The starting design is an 82-residue helical minibinder set against the CRISPR-associated endoribonuclease Cas2 from Peptostreptococcaceae. Every structure here, and every gain, loss or neutral result, is a computational estimate rather than a measurement.

Target: MFVWVIYDIKLNKTRNRVIKQCKKYGLYRVQKSVFFGDIDLKALGSLKVLIRYIIDFKEDSVYVFPMTKKHLDEARFIGLSFDKSLVTGQTESIFF

Starting design: SEEEKRVEIVLLLVKLDKLLRKIRDYQRAGRGDPAYIARLKDLARIILRKLREAYERSGLDDPELREEFEETEREAEEVINS

The binder's first helix lays V7, V10, L11 and V14 across a hydrophobic patch formed by target L50, Y53 and I54. At the edges, binder E3 hydrogen-bonds to target Y25, and binder K18 to the backbone of target Y53 and I55. Binder D17, loop residue D62 and third-helix residues E68 and E75 form salt bridges with a basic stretch of the target that includes K13, R17 and K24. The best design so far serves as the reference for each mutant.

## Mutant 1: V14I+E68W

Variant V14I+E68W, scored against the target, shows a predicted loss in affinity. In the reference, binder V14 rests on target R17 and I54, and binder E68 forms a salt bridge with that same arginine. The mutant cannot be placed reliably. Crowding and loss of charge are both plausible causes, and this pairing cannot separate them.

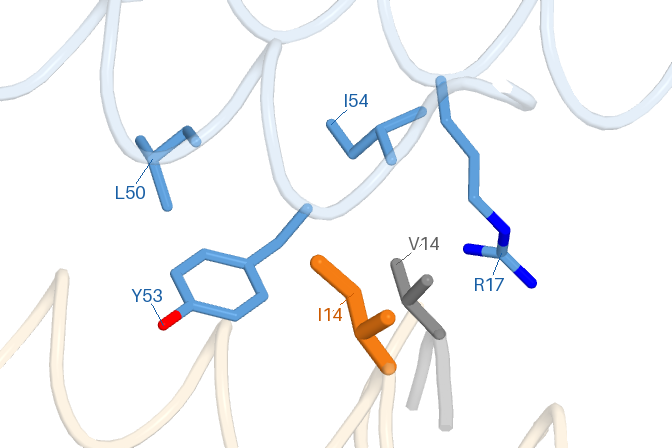
V14I near target R17, L50, Y53 and I54, with the old side chain gray, the new one orange and target residues blue. Dashes in these pictures mark polar contacts in a single prediction; the text goes by what most predictions agree on, which may be fewer bonds.

## Mutant 2: D17R

The D17R variant, modelled in complex with the target, is seemingly a weaker binder. The binder's aspartate pairs with target K13 and R17. Arginine brings positive charge to that already positive spot, and repulsion probably explains why no dependable pose emerges.

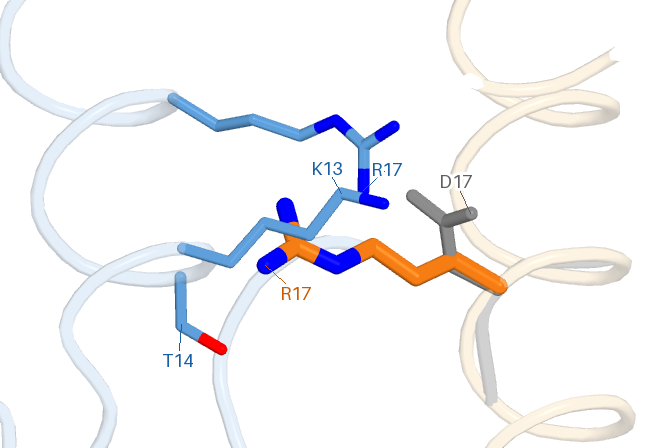
D17R overlaid on the earlier design's pose, with target K13, T14 and R17.

## Mutant 3: E3Y+L13R

The interaction made by E3Y+L13R is predicted to lose strength against the reference. Tyrosine replaces the glutamate that hydrogen-bonds to target Y25, while arginine replaces a leucine that only grazes target R17. The binding geometry becomes uncertain. A disturbed hydrogen bond or the meeting of like charges could be responsible.

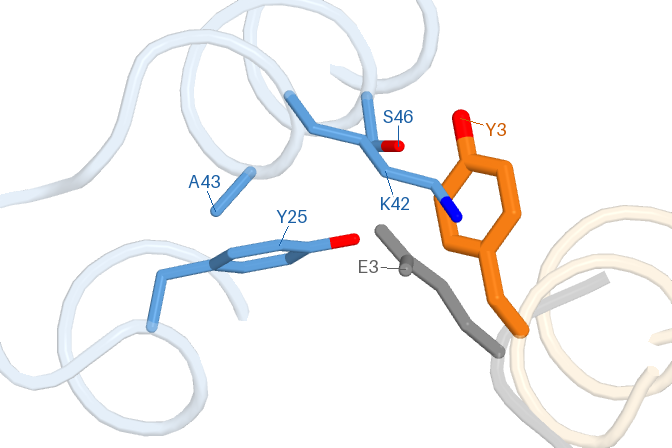
E3Y overlaid on the earlier design's pose, with target Y25, K42, A43 and S46.

## Mutant 4: E68P

For E68P, the calculation gives a loss in affinity, with no well-defined complex. Proline cannot replace the glutamate's salt bridge to target R17. It also lacks a backbone amide hydrogen, so it may distort the binder's third helix.

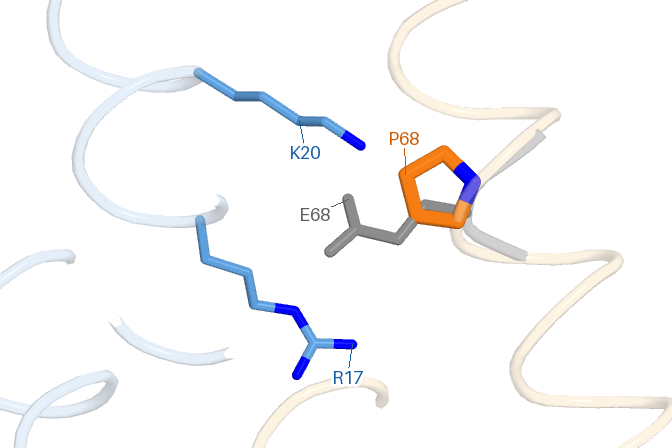
E68P overlaid on the earlier design's pose, with target R17 and K20.

## Mutant 5: V14I

Modelled with the target, V14I appears to bind more weakly, and its placement is unreliable. This half of mutant 1 is therefore unfavorable on its own. Isoleucine is only one carbon larger than valine, which suggests little spare room against target R17 and I54.

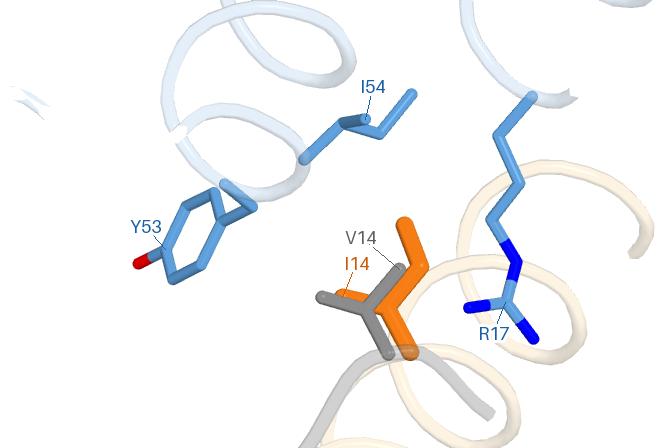
V14I beside target R17, Y53 and I54.

## Mutant 6: E68S

The E68S interaction is expected to be weaker than the reference's, and the pose is again uncertain. Serine is too short and neutral to reproduce the glutamate's contact with target R17. Tryptophan, proline and serine differ greatly in shape but all remove the negative charge, making that the likely common problem.

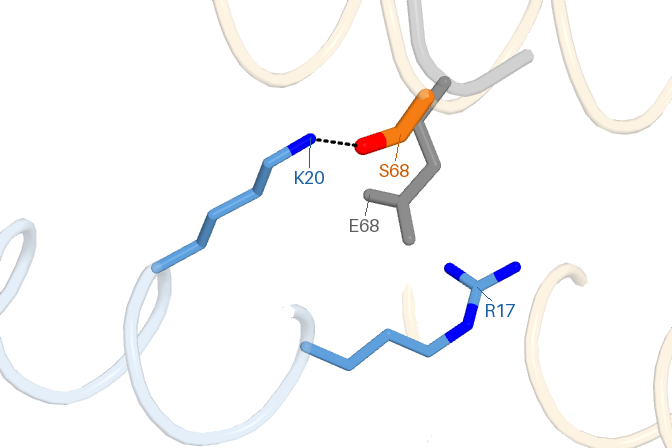
E68S beside target R17 and K20.

## Mutant 7: E68D

Variant E68D scores as a predicted gain in affinity. Aspartate keeps the salt bridge to target R17, although it no longer packs against that residue, and binder E64 now settles onto target K20. The shorter acid may let the third helix sit more comfortably while preserving the charge pair. E68D becomes the reference.

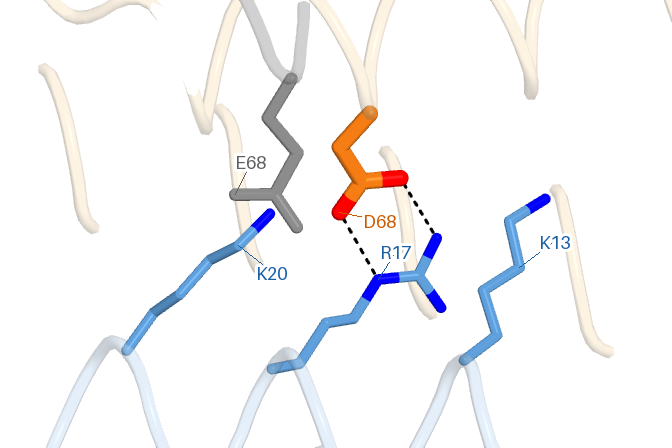
E68D beside target K13, R17 and K20.

## Mutant 8: E71R

In the modelled complex, E71R is seemingly a weaker binder, with no trustworthy pose. Binder E71 only brushes target K13, but electrostatic forces act beyond direct contact. Reversing its charge probably turns attraction to this basic surface into repulsion.

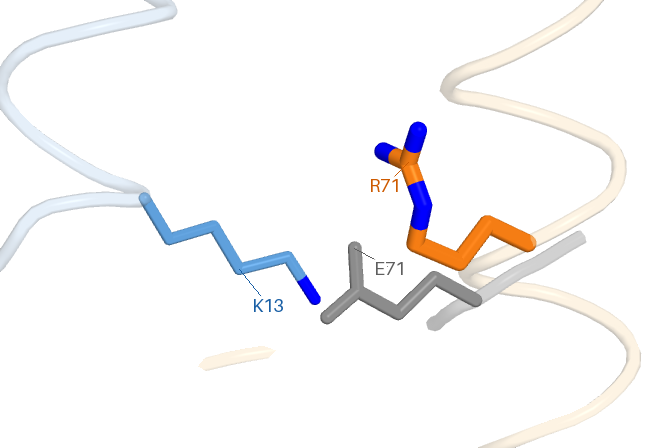
E71R beside target K13.

## Mutant 9: V10L+D17E

The V10L+D17E interaction is predicted to keep about the strength of the reference. Binder L10 retains the valine's contact with target I54 and also reaches R17 and Q21. Binder E17 preserves the salt bridges to target K13 and R17. New charge pairs appear elsewhere, but binder E3 leaves target Y25 and binder L11 leaves target L50. These shifts may cancel, and neither mutation is kept.

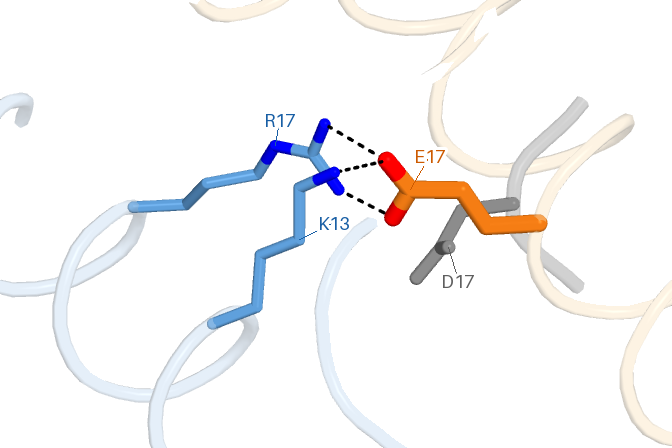
D17E beside target K13 and R17.

## Mutant 10: L11I

Scoring L11I against the target gives a predicted gain in affinity. The binder's leucine touches target L50 and Y53, whereas isoleucine keeps only Y53. Binder E3 also gains a hydrogen bond to target S46. A small reseating of the first helix may help, since the local contacts do not explain the gain. The reference now carries L11I+E68D.

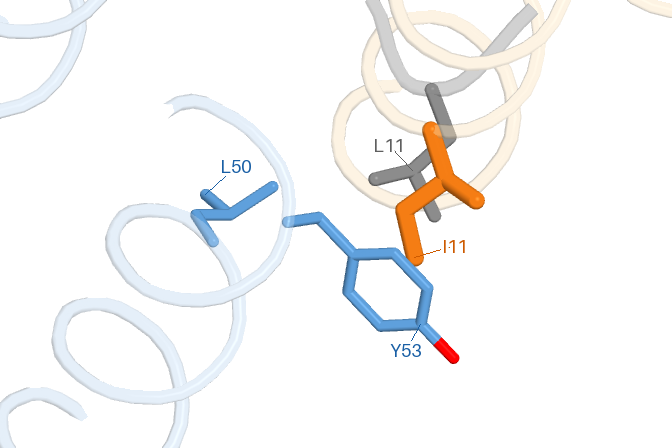
L11I beside target L50 and Y53.

## Mutant 11: V7R+L13F

The V7R+L13F variant is modelled as a far weaker binder and finds no convincing pose. A long, charged side chain replaces the valine on hydrophobic target L50, and a bulky ring replaces the leucine skimming target R17. The arginine looks the poorer chemical match, but neither mutation is tested alone.

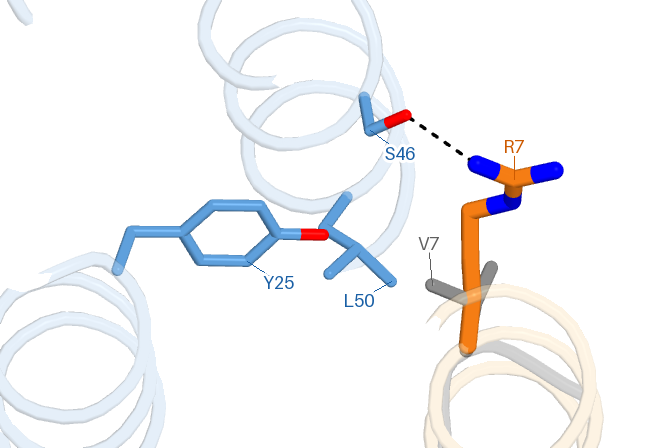
V7R beside target Y25, S46 and L50.

## Mutant 12: K18E

The K18E interaction loses predicted strength against the reference. The binder's lysine hydrogen-bonds to the backbone of target Y53 and I55, at the end of a helix where carbonyl oxygens are typically exposed. Glutamate cannot donate such bonds and makes only glancing contact with Y53. This site seems to need a donor, despite the positive charge nearby.

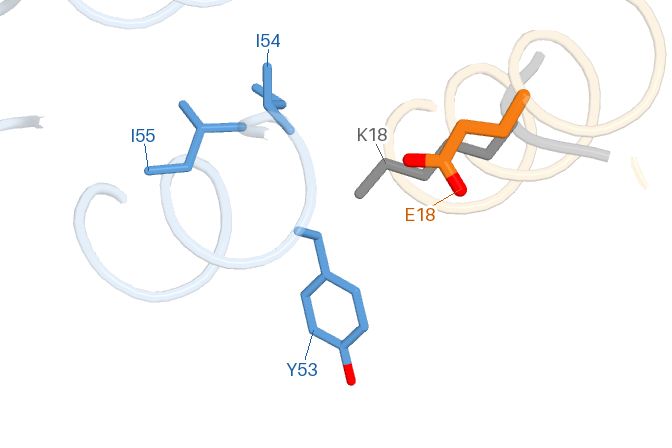
K18E beside target Y53, I54 and I55.

## Mutant 13: V14A+E64D

Variant V14A+E64D shows a large computed gain in affinity. Binder A14 gives up the valine's contact with target R17, keeps I54 and gains Y53. Binder D64 stays on target K20. Elsewhere, binder V10 reaches target Q21, I11 reaches L50 and E67 forms a salt bridge with K20, while the bond from binder E3 to target S46 disappears.

A smaller residue at position 14 may let the helices draw closer, which would fit the V14I result, but the credit belongs to the pair. Both mutations join L11I+E68D in the reference.

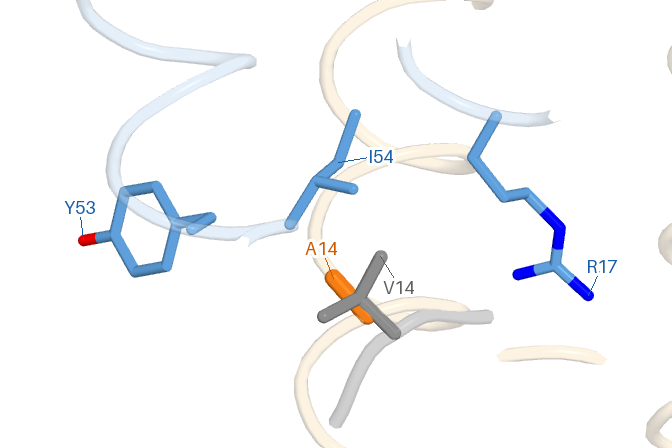
V14A beside target R17, Y53 and I54.

## Mutant 14: V7I

Modelled in the complex, V7I seems no different as a binder. Isoleucine rests on target L50 just as valine does. Binder I11 loses its contact with that leucine, while binder D17 gains packing on target K13. The extra carbon appears tolerated without benefit, so V7 stays.

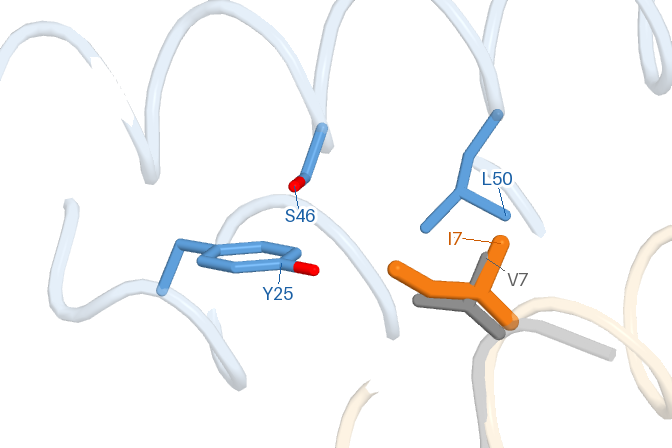
V7I beside target Y25, S46 and L50.

## Mutant 15: V10I

The V10I interaction is predicted to be far weaker than the reference's. Isoleucine keeps target L50 and I54 but loses Q21. Binder I11 parts from target L50, A14 from Y53, and D68 loses a salt bridge to K20. New contacts with target K13 apparently do not compensate.

The added bulk may wedge the helices apart. Size alone is an incomplete explanation, because leucine was tolerated in mutant 9, although with a different shape and different neighbors.

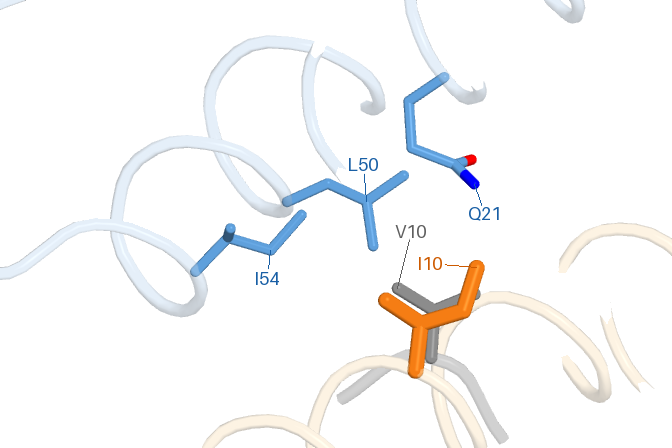
V10I beside target Q21, L50 and I54.

## Mutant 16: E75D

For E75D, the predicted affinity is essentially unchanged. The shorter acid loses the salt bridge to target K13 and hardly reaches it. That peripheral bridge seems dispensable, at least while the negative charge remains. The reference keeps E75.

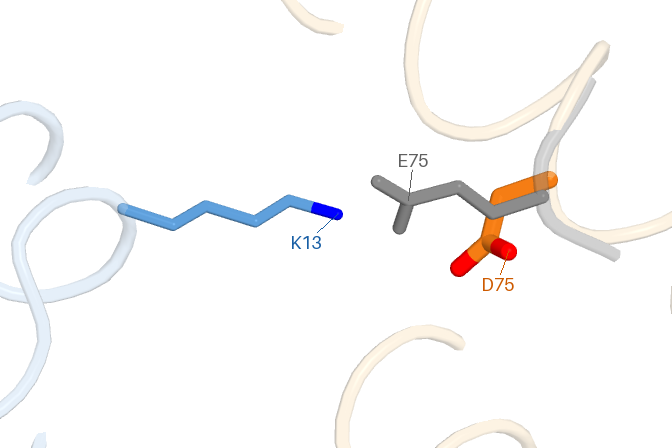
E75D beside target K13.

## Mutant 17: R6L

The R6L variant is seemingly a weaker binder when modelled with the target. Leucine still lies against target K24, and removing a positive charge beside a lysine might have been expected to help. However, binder I11 loses target L50, A14 loses Y53 and D68 loses its bridge to K20, even as E3 and D17 add contacts. The cost may come from this wider shift, whose cause is unclear.

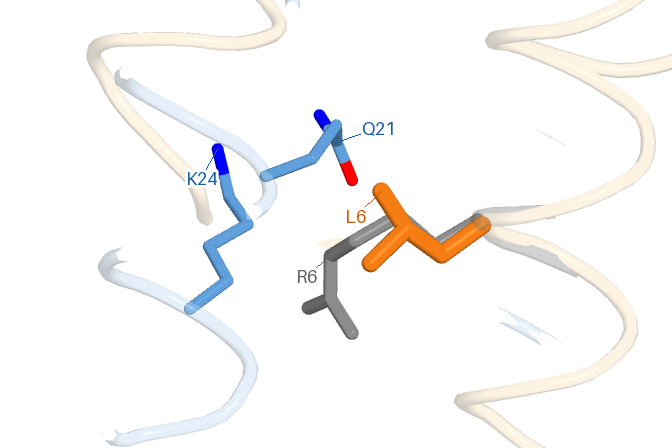
R6L beside target Q21 and K24.

## Mutant 18: L13I+D62L

The interaction made by L13I+D62L loses computed strength. Binder position 13 stays at the fringe of target R17. In the loop, leucine abolishes the salt bridge to target K24 and finds no stable partner. Binder D64 and E67 also lose their contacts with target K20, though binder E71 gains a bridge to target K13. The missing loop charge is the likelier cause, but it is not isolated.

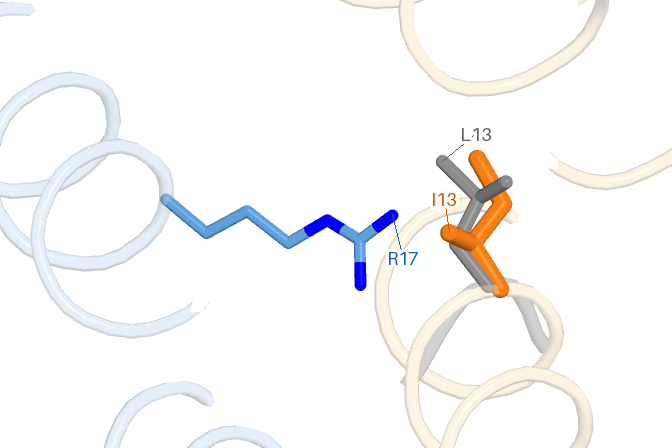
L13I beside target R17.

## Mutant 19: E3Y

Variant E3Y, scored against the target, shows a large predicted loss in affinity. Tyrosine packs on target Y25 and A43 but loses the glutamate's hydrogen bond to Y25. Farther along, binder A14 leaves target Y53 and D68 loses its bridge to K20, despite new contacts with target K13. The ring may displace the helix. E3Y could also have contributed to the loss in mutant 3, on an earlier background.

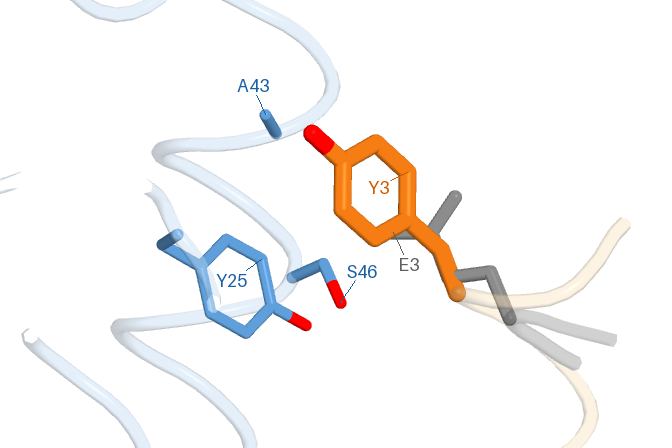
E3Y beside target Y25, A43 and S46.

## The final design

The best design is mutant 13, carrying L11I+V14A+E64D+E68D. Its interface is modelled with confidence, and it is predicted to bind far more strongly than the starting design.

Final design: SEEEKRVEIVILLAKLDKLLRKIRDYQRAGRGDPAYIARLKDLARIILRKLREAYERSGLDDPDLREDFEETEREAEEVINS

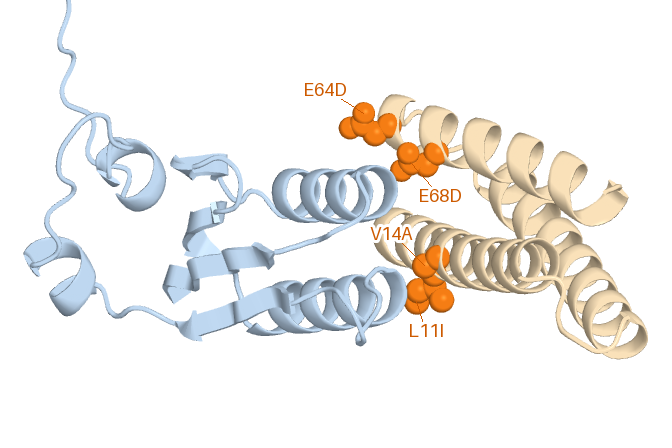
The whole final complex, with the target pale blue, the binder pale orange and side chains that differ from the start as orange spheres.

## What the target wants

The predictions favor compact hydrophobic side chains against target L50, Y53 and I54. On the binder, that means valine or isoleucine at position 7, valine at 10, isoleucine at 11 and alanine at 14, the last supported only together with E64D. Even one extra carbon, as in V10I or V14I, can be costly.

Along target K13, R17, K20 and K24, they favor acids at binder positions 17, 62, 64, 67, 68 and 71, with aspartate preferred over glutamate at 68. Either acid serves at 75. At the edges, they favor binder E3 for its hydrogen bond to target Y25, R6 against target K24, and K18 as a donor to the backbone of target Y53 and I55.

The changes they disfavor are positive charge facing target K13 and R17, removal of the acid at binder position 68, tyrosine at 3, glutamate at 18 and, less certainly, a charged residue on the hydrophobic patch.